Side-chain swaps in a minibinder against an SRPBCC family protein

The target is an SRPBCC family protein from Actinomycetes.

Target sequence: MPGQPPSVAASDKQVTEPVLEDGIEIDAPIDRVWALVKDVRRMPDWSPQVRSTRLRSGYLEIASGAQFTSLNSEAGLDWTTHGEIVRCTAERELAFRIEENWVIWSFLLERTESGGTRLTQRRETPDGISPLSKKLTETYLGGYEAFTASMRAGMRQTLENIKAEAERGGSI

Starting binder sequence: MSEDAIKLAEILKKFIKEFPEFKDEVKNLIKNKEYSKLKGYVYGMPGIPSEYVDAIFDSPNFKKYADEALKLLE

The predicted pose of the binder on its target:
Amino acid sequence: MPGQPPSVAASDKQVTEPVLEDGIEIDAPIDRVWALVKDVRRMPDWSPQVRSTRLRSGYLEIASGAQFTSLNSEAGLDWTTHGEIVRCTAERELAFRIEENWVIWSFLLERTESGGTRLTQRRETPDGISPLSKKLTETYLGGYEAFTASMRAGMRQTLENIKAEAERGGSI
Amino acid sequence: MSEDAIKLAEILKKFIKEFPEFKDEVKNLIKNKEYSKLKGYVYGMPGIPSEYVDAIFDSPNFKKYADEALKLLE
Repeated sequence: MPGQPPSVAASDKQVTEPVLEDGIEIDAPIDRVWALVKDVRRMPDWSPQVRSTRLRSGYLEIASGAQFTSLNSEAGLDWTTHGEIVRCTAERELAFRIEENWVIWSFLLERTESGGTRLTQRRETPDGISPLSKKLTETYLGGYEAFTASMRAGMRQTLENIKAEAERGGSI
Repeated sequence: MSEDAIKLAEILKKFIKEFPEFKDEVKNLIKNKEYSKLKGYVYGMPGIPSEYVDAIFDSPNFKKYADEALKLLE
């Protein structure tokens, strides 16, 4: 009998980038940077693709388990995503899972020797990336490679916007 | 058969009609109780309001609805 078809191997190309992450050094104290990044409702202030983020009805505060909805816009397309905060440790980490694609986005904070903050944005894929999300990206958003490039640019812009806001008060 | 199980089966049949290659995965997600992944698939469908998805998936009876809906999937 012929061997097993290779269809699973073909789908793994989209997850061969091991970790998506980017970082920036911010000349502001860690508690000020934390105040900005802890609140997912501020994502429209930083991220070029996020138009709004709201806690889901019944959630009153940012904490582990809180669920939220984002309205996104990119390249003439609008879409909604649903998230849940999965880790929230003051001045260290905020992480949330996106239900549609199963990925976890996180902000990680470390103090620098100069008294500032190193801010890292990371995409983790402990459940992989949803096969449906990959298919929809290929169909509607210009293919997975183009979407990944746009996402890296958006990650960089997010970090730069947070830096600009954190430093607006002239801290450090 | 509960009304919400019928609603869930209708959603999943519409999903499978649009994405027939995912039929076995949908059934396996239910069998394996991977409800968060299943919810992500139905959230990804255009034209289904998030509140409708939330009402079904957030029910304390969702496990029963999923098992019943699985029987309705052909």

All structures and binding outcomes described here are computed predictions, not measurements.

Mutant 1. The binder receives two swaps, Phe15→Tyr in helix 1 and Phe19→Lys in the loop after it. Both phenylalanines rest against the target's Leu132, and Phe19 also meets its Lys135. Predicted binding is greatly reduced, and the mutant has no reliable placement on the target. A charged lysine probably suits a spot between a leucine and another lysine poorly, though the hydroxyl added at 15 may share the blame. The starting design remains the running best.

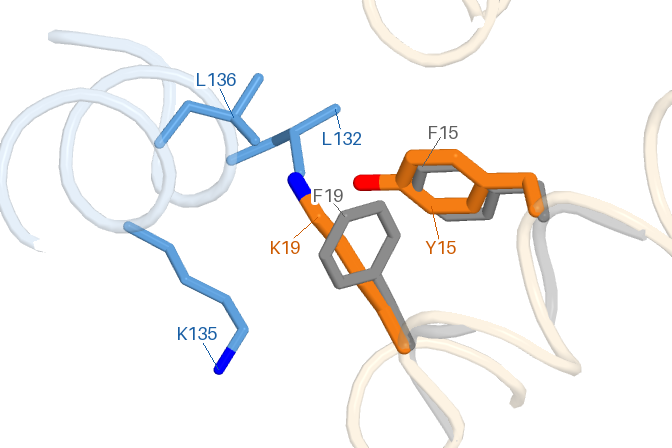
Phe19→Lys and Phe15→Tyr laid onto the earlier pose near target Leu132, Lys135 and Leu136, with old side chains gray, new ones orange and target residues blue. These views use one predicted model apiece and draw its polar contacts as dashes; some don't hold up in repeat predictions, and the text doesn't count them.

Mutant 2. Binder Phe15→Ile changes one of those neighbors of target Leu132 on its own. This improves predicted binding, and the mutant becomes the running best. Ile15 makes no consistent contact with the target here, so contacts do not explain the gain. A smaller hydrophobic side chain may simply fit better among the binder's own helices.

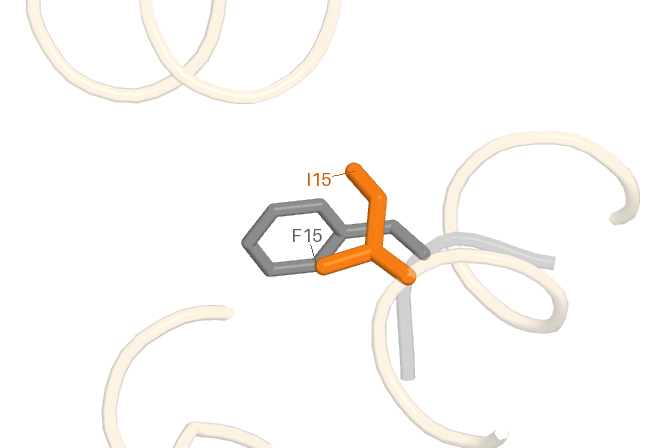
Phe15→Ile, with the old binder laid onto the new pose and no target residue close enough to draw.

Mutant 3. Ile15→Phe restores the binder's original ring at a position now clear of the target, while Asp54→Ser replaces a helix 4 residue that lies against target Arg56 and forms a salt bridge with it. The result is a large reduction in predicted binding, and both swaps are dropped. The pose shifts, Phe15 returns to Leu132, and Ser54 only grazes Arg56. Undoing the earlier gain probably explains part of the fall, and losing the charge pair plausibly explains the rest.

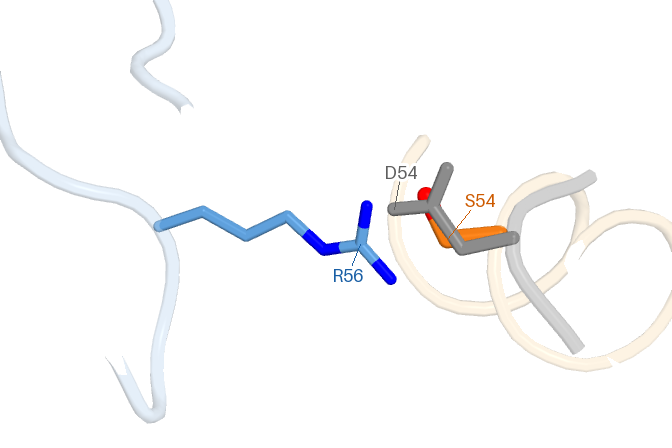
Asp54→Ser beside target Arg56.

Mutant 4. Three binder swaps come together: Phe22→Gly, Gly40→Ala and Pro46→Thr. Phe22, in helix 2, covers the target's Pro131, Leu132 and Lys135. Gly40, in helix 3, brushes the target's Glu99, Glu100 and Trp102, and Pro46, in a loop, touches its Gln4. Predicted binding is sharply reduced, and no dependable pose emerges. Glycine at 22 removes a broad hydrophobic surface and tends to loosen a helix, making it a likely cause, but crowding at 40 or a more flexible loop could also contribute.

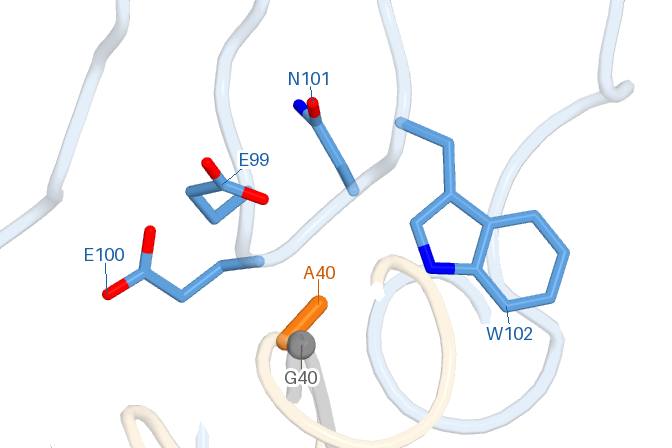
Gly40→Ala laid onto the earlier pose, near target Glu99, Glu100, Asn101 and Trp102.

Mutant 5. Two binder serines take on charges, through Ser36→Lys in helix 3 and Ser50→Asp in helix 4. Ser36 only skims the target's Arg97 and Glu99, while Ser50 sits against its His82 and hydrogen-bonds to it. Predicted binding is improved, and both swaps enter the running best. Lys36 forms salt bridges with target Glu84 and Glu99, although it also comes near the positive Arg97. Asp50 keeps the His82 contacts, and binder Glu18 gains a hydrogen bond to target Tyr140. A long, positive side chain reaching an acidic patch is an appealing explanation, but neither swap is tested alone.

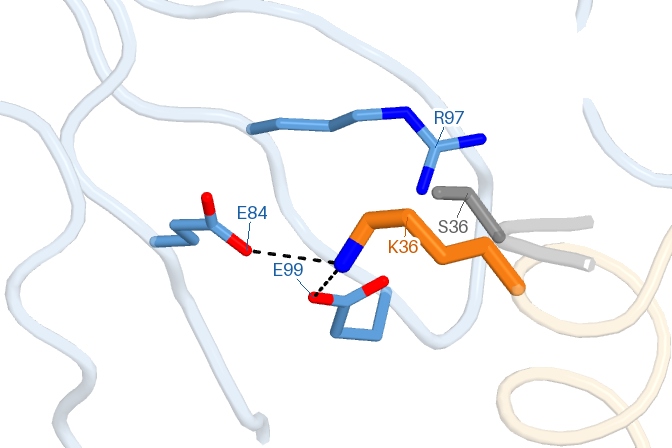
Ser36→Lys among target Glu84, Arg97 and Glu99.

Mutant 6. This mutant combines Phe19→Leu, Phe22→Lys and Asp58→Gly. In the running best, binder Phe19 lies over the target's Leu132, Lys135 and Leu136, Phe22 over its Pro131, Leu132 and Lys135, and Asp58 pairs with its Arg56. A steep reduction in predicted binding follows, with no trustworthy pose, so nothing is kept. The likely trouble is that both rings leave a largely hydrophobic patch, a positive charge arrives near Lys135, and a salt bridge is removed, all at once.

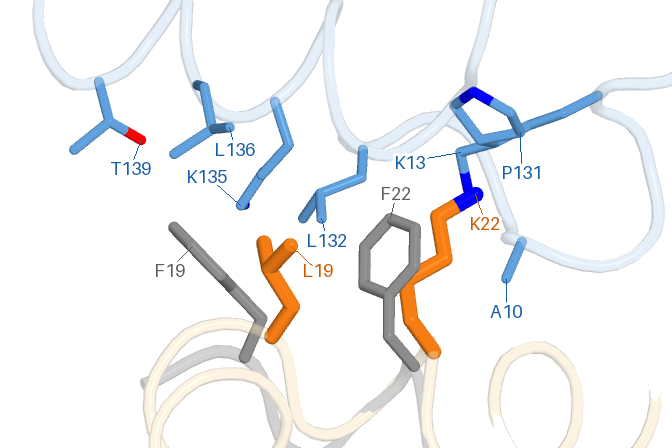
Phe19→Leu and Phe22→Lys laid onto the earlier pose, with target residues including Pro131, Leu132, Lys135 and Leu136.

Mutant 7. Next are two conservative swaps in the binder, Phe22→Tyr and Lys37→Arg. Phe22 covers the target's Pro131, Leu132 and Lys135, and Lys37 in helix 3 leans on its Trp102 and Asp127. Predicted binding is greatly reduced, and the running best stands. Tyr22 keeps the ring's contacts and adds a hydrogen bond to the backbone of Pro131. Arg37 keeps its neighbors and gains a salt bridge with Asp127, but approaches target Arg97. Elsewhere, binder Pro46 meets target Tyr140, and binder Tyr43 loses target Glu99. Repulsion from Arg97 or the cost of burying a hydroxyl may outweigh the new bonds.

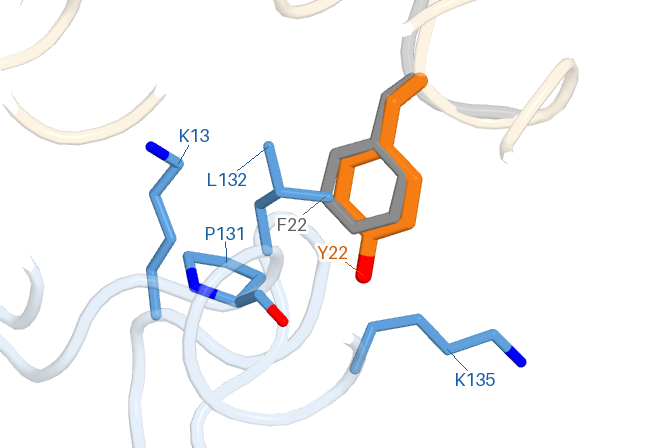
Phe22→Tyr beside target Lys13, Pro131, Leu132 and Lys135.

Mutant 8. The only swap is Lys39→Arg, at a helix 3 position where the binder's positive charge already sits near target Arg56. Predicted binding is reduced, so lysine stays. Arg39 faces the same like charge, while binder Tyr41 picks up target Pro131 and binder Lys36 moves away from target Arg97. Those small shifts do not explain the loss, though the bulkier charged group may be harder to accommodate beside Arg56.

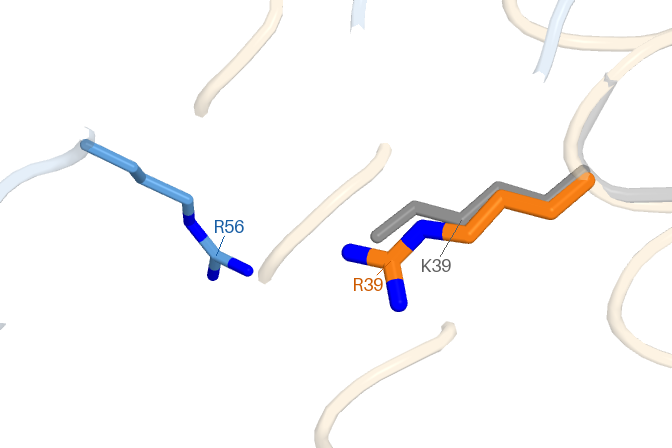
Lys39→Arg beside target Arg56.

Mutant 9. The binder gains aliphatic side chains through Glu21→Ile, Glu25→Ile and Tyr43→Leu. In helix 2, Glu21 forms a salt bridge with target Lys135, and Glu25 is at the fringe of target Trp102. In helix 3, Tyr43 spans the target's His82, Glu99 and Glu100. Here predicted binding is heavily reduced, no convincing pose is found, and the swaps are discarded. Isoleucine cannot pair with a lysine's charge, and leucine lacks the ring's flat face, so either loss could matter.

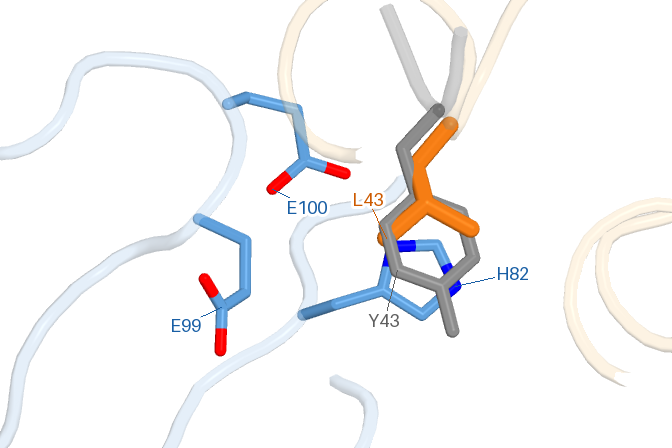
Tyr43→Leu laid onto the earlier pose, near target His82, Glu99 and Glu100.

Mutant 10. Binder Phe22→Val is the sole change, at the ring that covers target Pro131, Leu132 and Lys135. It greatly reduces predicted binding and is not kept. Val22 retains only a faint contact with Leu132, and binder Glu21 settles against Lys135. Contacts also change around target Arg56, which bonds with binder Tyr43 and Asp50 while losing its salt bridge to Asp58 and its packing with Asp54. Binder Tyr43 leaves target Glu99 as well. Valine is hydrophobic, but it appears too short to seat firmly on Leu132.

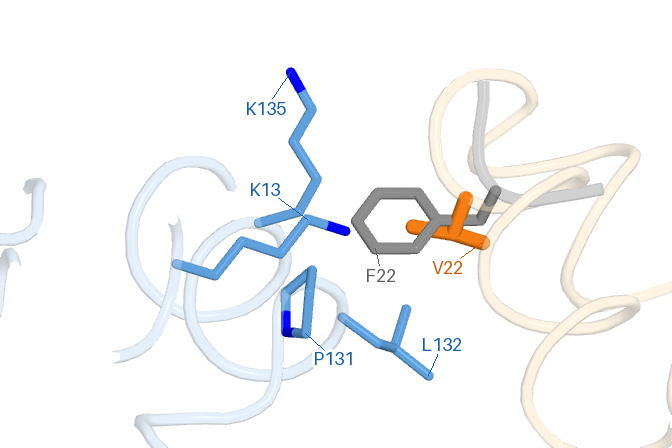
Phe22→Val beside target Lys13, Pro131, Leu132 and Lys135.

Mutant 11. Phe19→Trp, Glu21→Phe and Lys39→Arg each enlarge a binder side chain. Phe19 touches the target's Leu132, Lys135 and Leu136, Glu21 pairs with its Lys135, and Lys39 lies near its Arg56. Predicted binding is strongly reduced, leaving no credible pose and the same running best. Arg39 is already unfavorable alone. The larger fall here suggests an added cost from crowding by tryptophan, from the lost salt bridge, or from both.

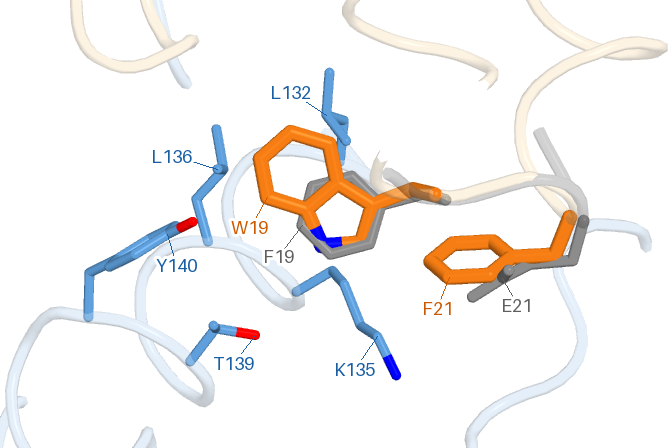
Phe19→Trp and Glu21→Phe laid onto the earlier pose, near target Leu132, Lys135, Leu136, Thr139 and Tyr140.

Mutant 12. Glu18→Lys reverses the charge of a binder helix 1 residue that hydrogen-bonds to target Tyr140, and Phe22→Tyr again alters the ring over target Pro131, Leu132 and Lys135. With this pair, predicted binding is reduced, and neither swap is carried forward. Lys18 finds no lasting partner, while Tyr22 keeps the packing and bonds to the Pro131 backbone as before. Losing the Tyr140 bond is a plausible cost. Tyr22 has now appeared in two weaker mutants, though never alone, so its own effect is uncertain.

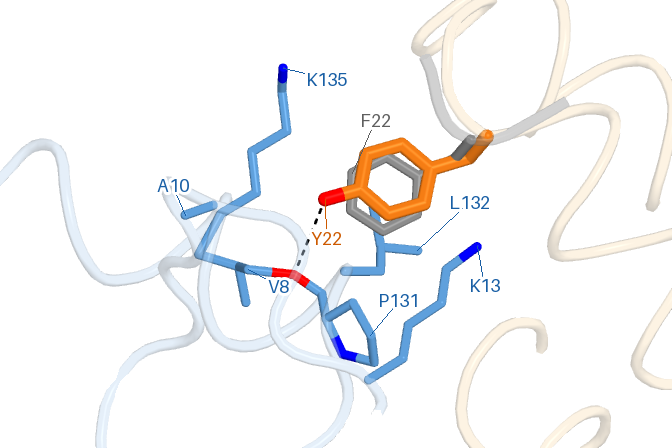
Phe22→Tyr with nearby target residues including Pro131, Leu132 and Lys135.

Mutant 13. The binder's swaps are Glu25→Asp, Lys36→Gly and Tyr41→Leu. Glu25 just reaches target Trp102, Lys36 forms salt bridges with target Glu84 and Glu99, and Tyr41 in helix 3 touches both Trp102 and Leu132 of the target. Predicted binding is reduced by a wide margin, the pose becomes uncertain, and the mutant is set aside. Helix 3 gives up both its charge pairs at 36 and a ring linking two hydrophobic target residues, which probably matters more than shortening Glu25.

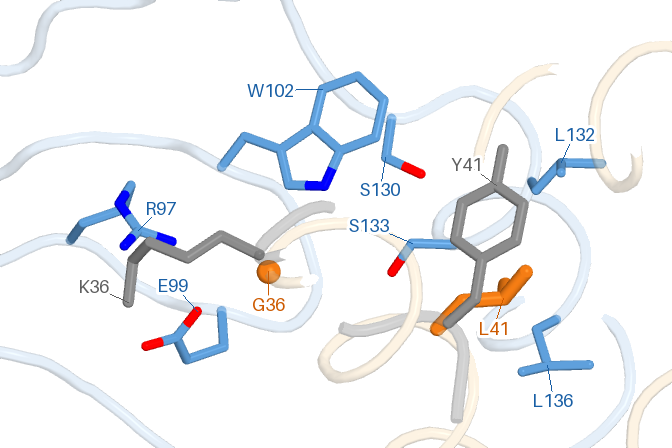
Tyr41→Leu and Lys36→Gly, with target residues including Arg97, Glu99, Trp102 and Leu132.

Mutant 14. This one carries Tyr43→Phe, Gly44→Ala and Tyr52→Glu. Binder Tyr43 lies across the target's His82, Glu99 and Glu100, Gly44 lightly touches its Glu100 and Leu136, and Tyr52 in helix 4 has no regular target contact. Predicted binding is improved, and all three swaps join the running best. Phe43 keeps the same neighbors, Ala44 adds a glancing contact with target Leu132, and Glu52 stays clear of the target. Target Arg56 gains a salt bridge with binder Asp50, while losing the one with Asp58 and its packing with Asp54. Alanine may steady helix 3, or the new charge pairing may help, but no single swap can be credited.

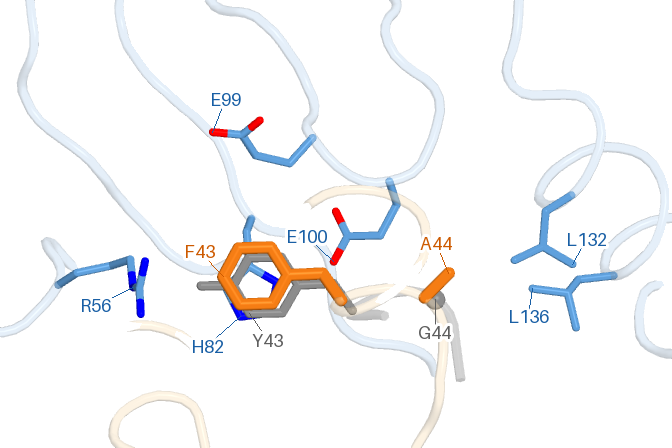
Tyr43→Phe and Gly44→Ala, with target Arg56, His82, Glu99, Glu100, Leu132 and Leu136.

Mutant 15. Ala55→Glu adds a charge to the binder's helix 4, at a position with no persistent target contact. Predicted binding is essentially unchanged, and the running best keeps alanine. Glu55 finds no partner on the target either, which probably explains why it makes so little difference.

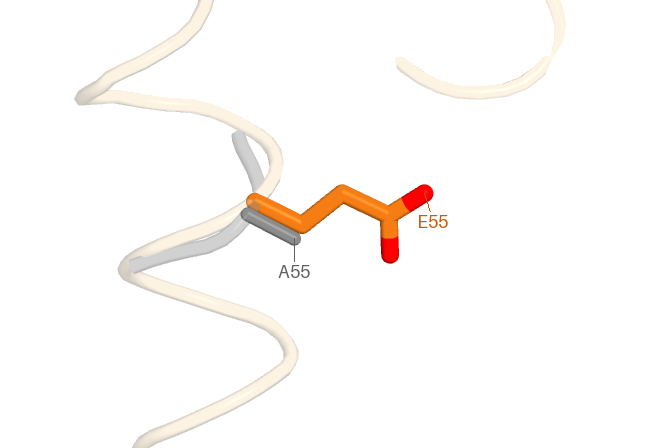
Ala55→Glu, with no target residue close enough to draw.

Mutant 16. Phe22→Leu replaces the binder ring over target Pro131, Leu132 and Lys135, and Phe43→Tyr restores a hydroxyl to the ring on target His82, Glu99 and Glu100. The pair leaves predicted binding about unchanged and is not adopted. Leu22 touches only Leu132, but does so more fully than valine did. Tyr43 hydrogen-bonds to target Arg56 and keeps His82 and Glu100. Binder Glu21, Lys36 and Ala44 settle against target Lys135, Glu99 and Glu100, respectively. A ring at 22 thus seems dispensable if the side chain still reaches Leu132, although these other gains may be masking a cost.

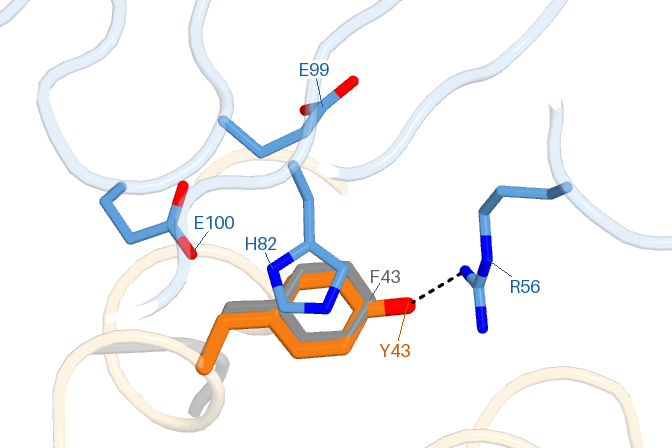
Phe43→Tyr beside target Arg56, His82, Glu99 and Glu100.

The best design overall is mutant 14, which carries Phe15→Ile, Ser36→Lys, Tyr43→Phe, Gly44→Ala, Ser50→Asp and Tyr52→Glu. Its predicted binding is greatly improved over the start, and its interface is modelled with confidence.

Final binder sequence: MSEDAIKLAEILKKIIKEFPEFKDEVKNLIKNKEYKKLKGYVFAMPGIPDEEVDAIFDSPNFKKYADEALKLLE

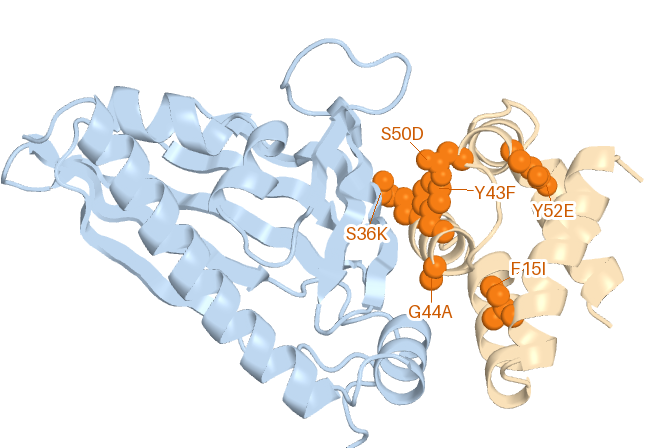
The whole final complex, with the target pale blue, the binder pale orange and the side chains that differ from the start shown as orange spheres.

The predictions favor a binder that surrounds the target's Leu132 with hydrophobic side chains. Binder Phe19, Phe22 and Tyr41 do this, joined in the final model by Ile15, which fares better than phenylalanine. Position 22 appears to need reach, with phenylalanine serving well and leucine tolerated alongside another swap. Binder Tyr41 and Lys37 cover target Trp102, and a ring at binder position 43, either phenylalanine or tyrosine, lies against target His82 and Glu100.

Around this core, the predictions favor complementary polar groups. Binder Glu21 pairs with target Lys135, Glu18 with target Tyr140, and Lys36 with target Glu84. Binder Asp50 and Asp54 meet target Arg56, with Asp50 also holding His82. Much of this support comes from combined swaps, so individual roles are inferred.

The clearest things to avoid in the binder are valine at 22 and arginine at 39, each of which reduces predicted binding alone. Less certainly, the predictions disfavor lysine at 19 or 22, arginine at 37, leucine in place of the helix 3 rings, and removing the acids at 18, 21 or 54.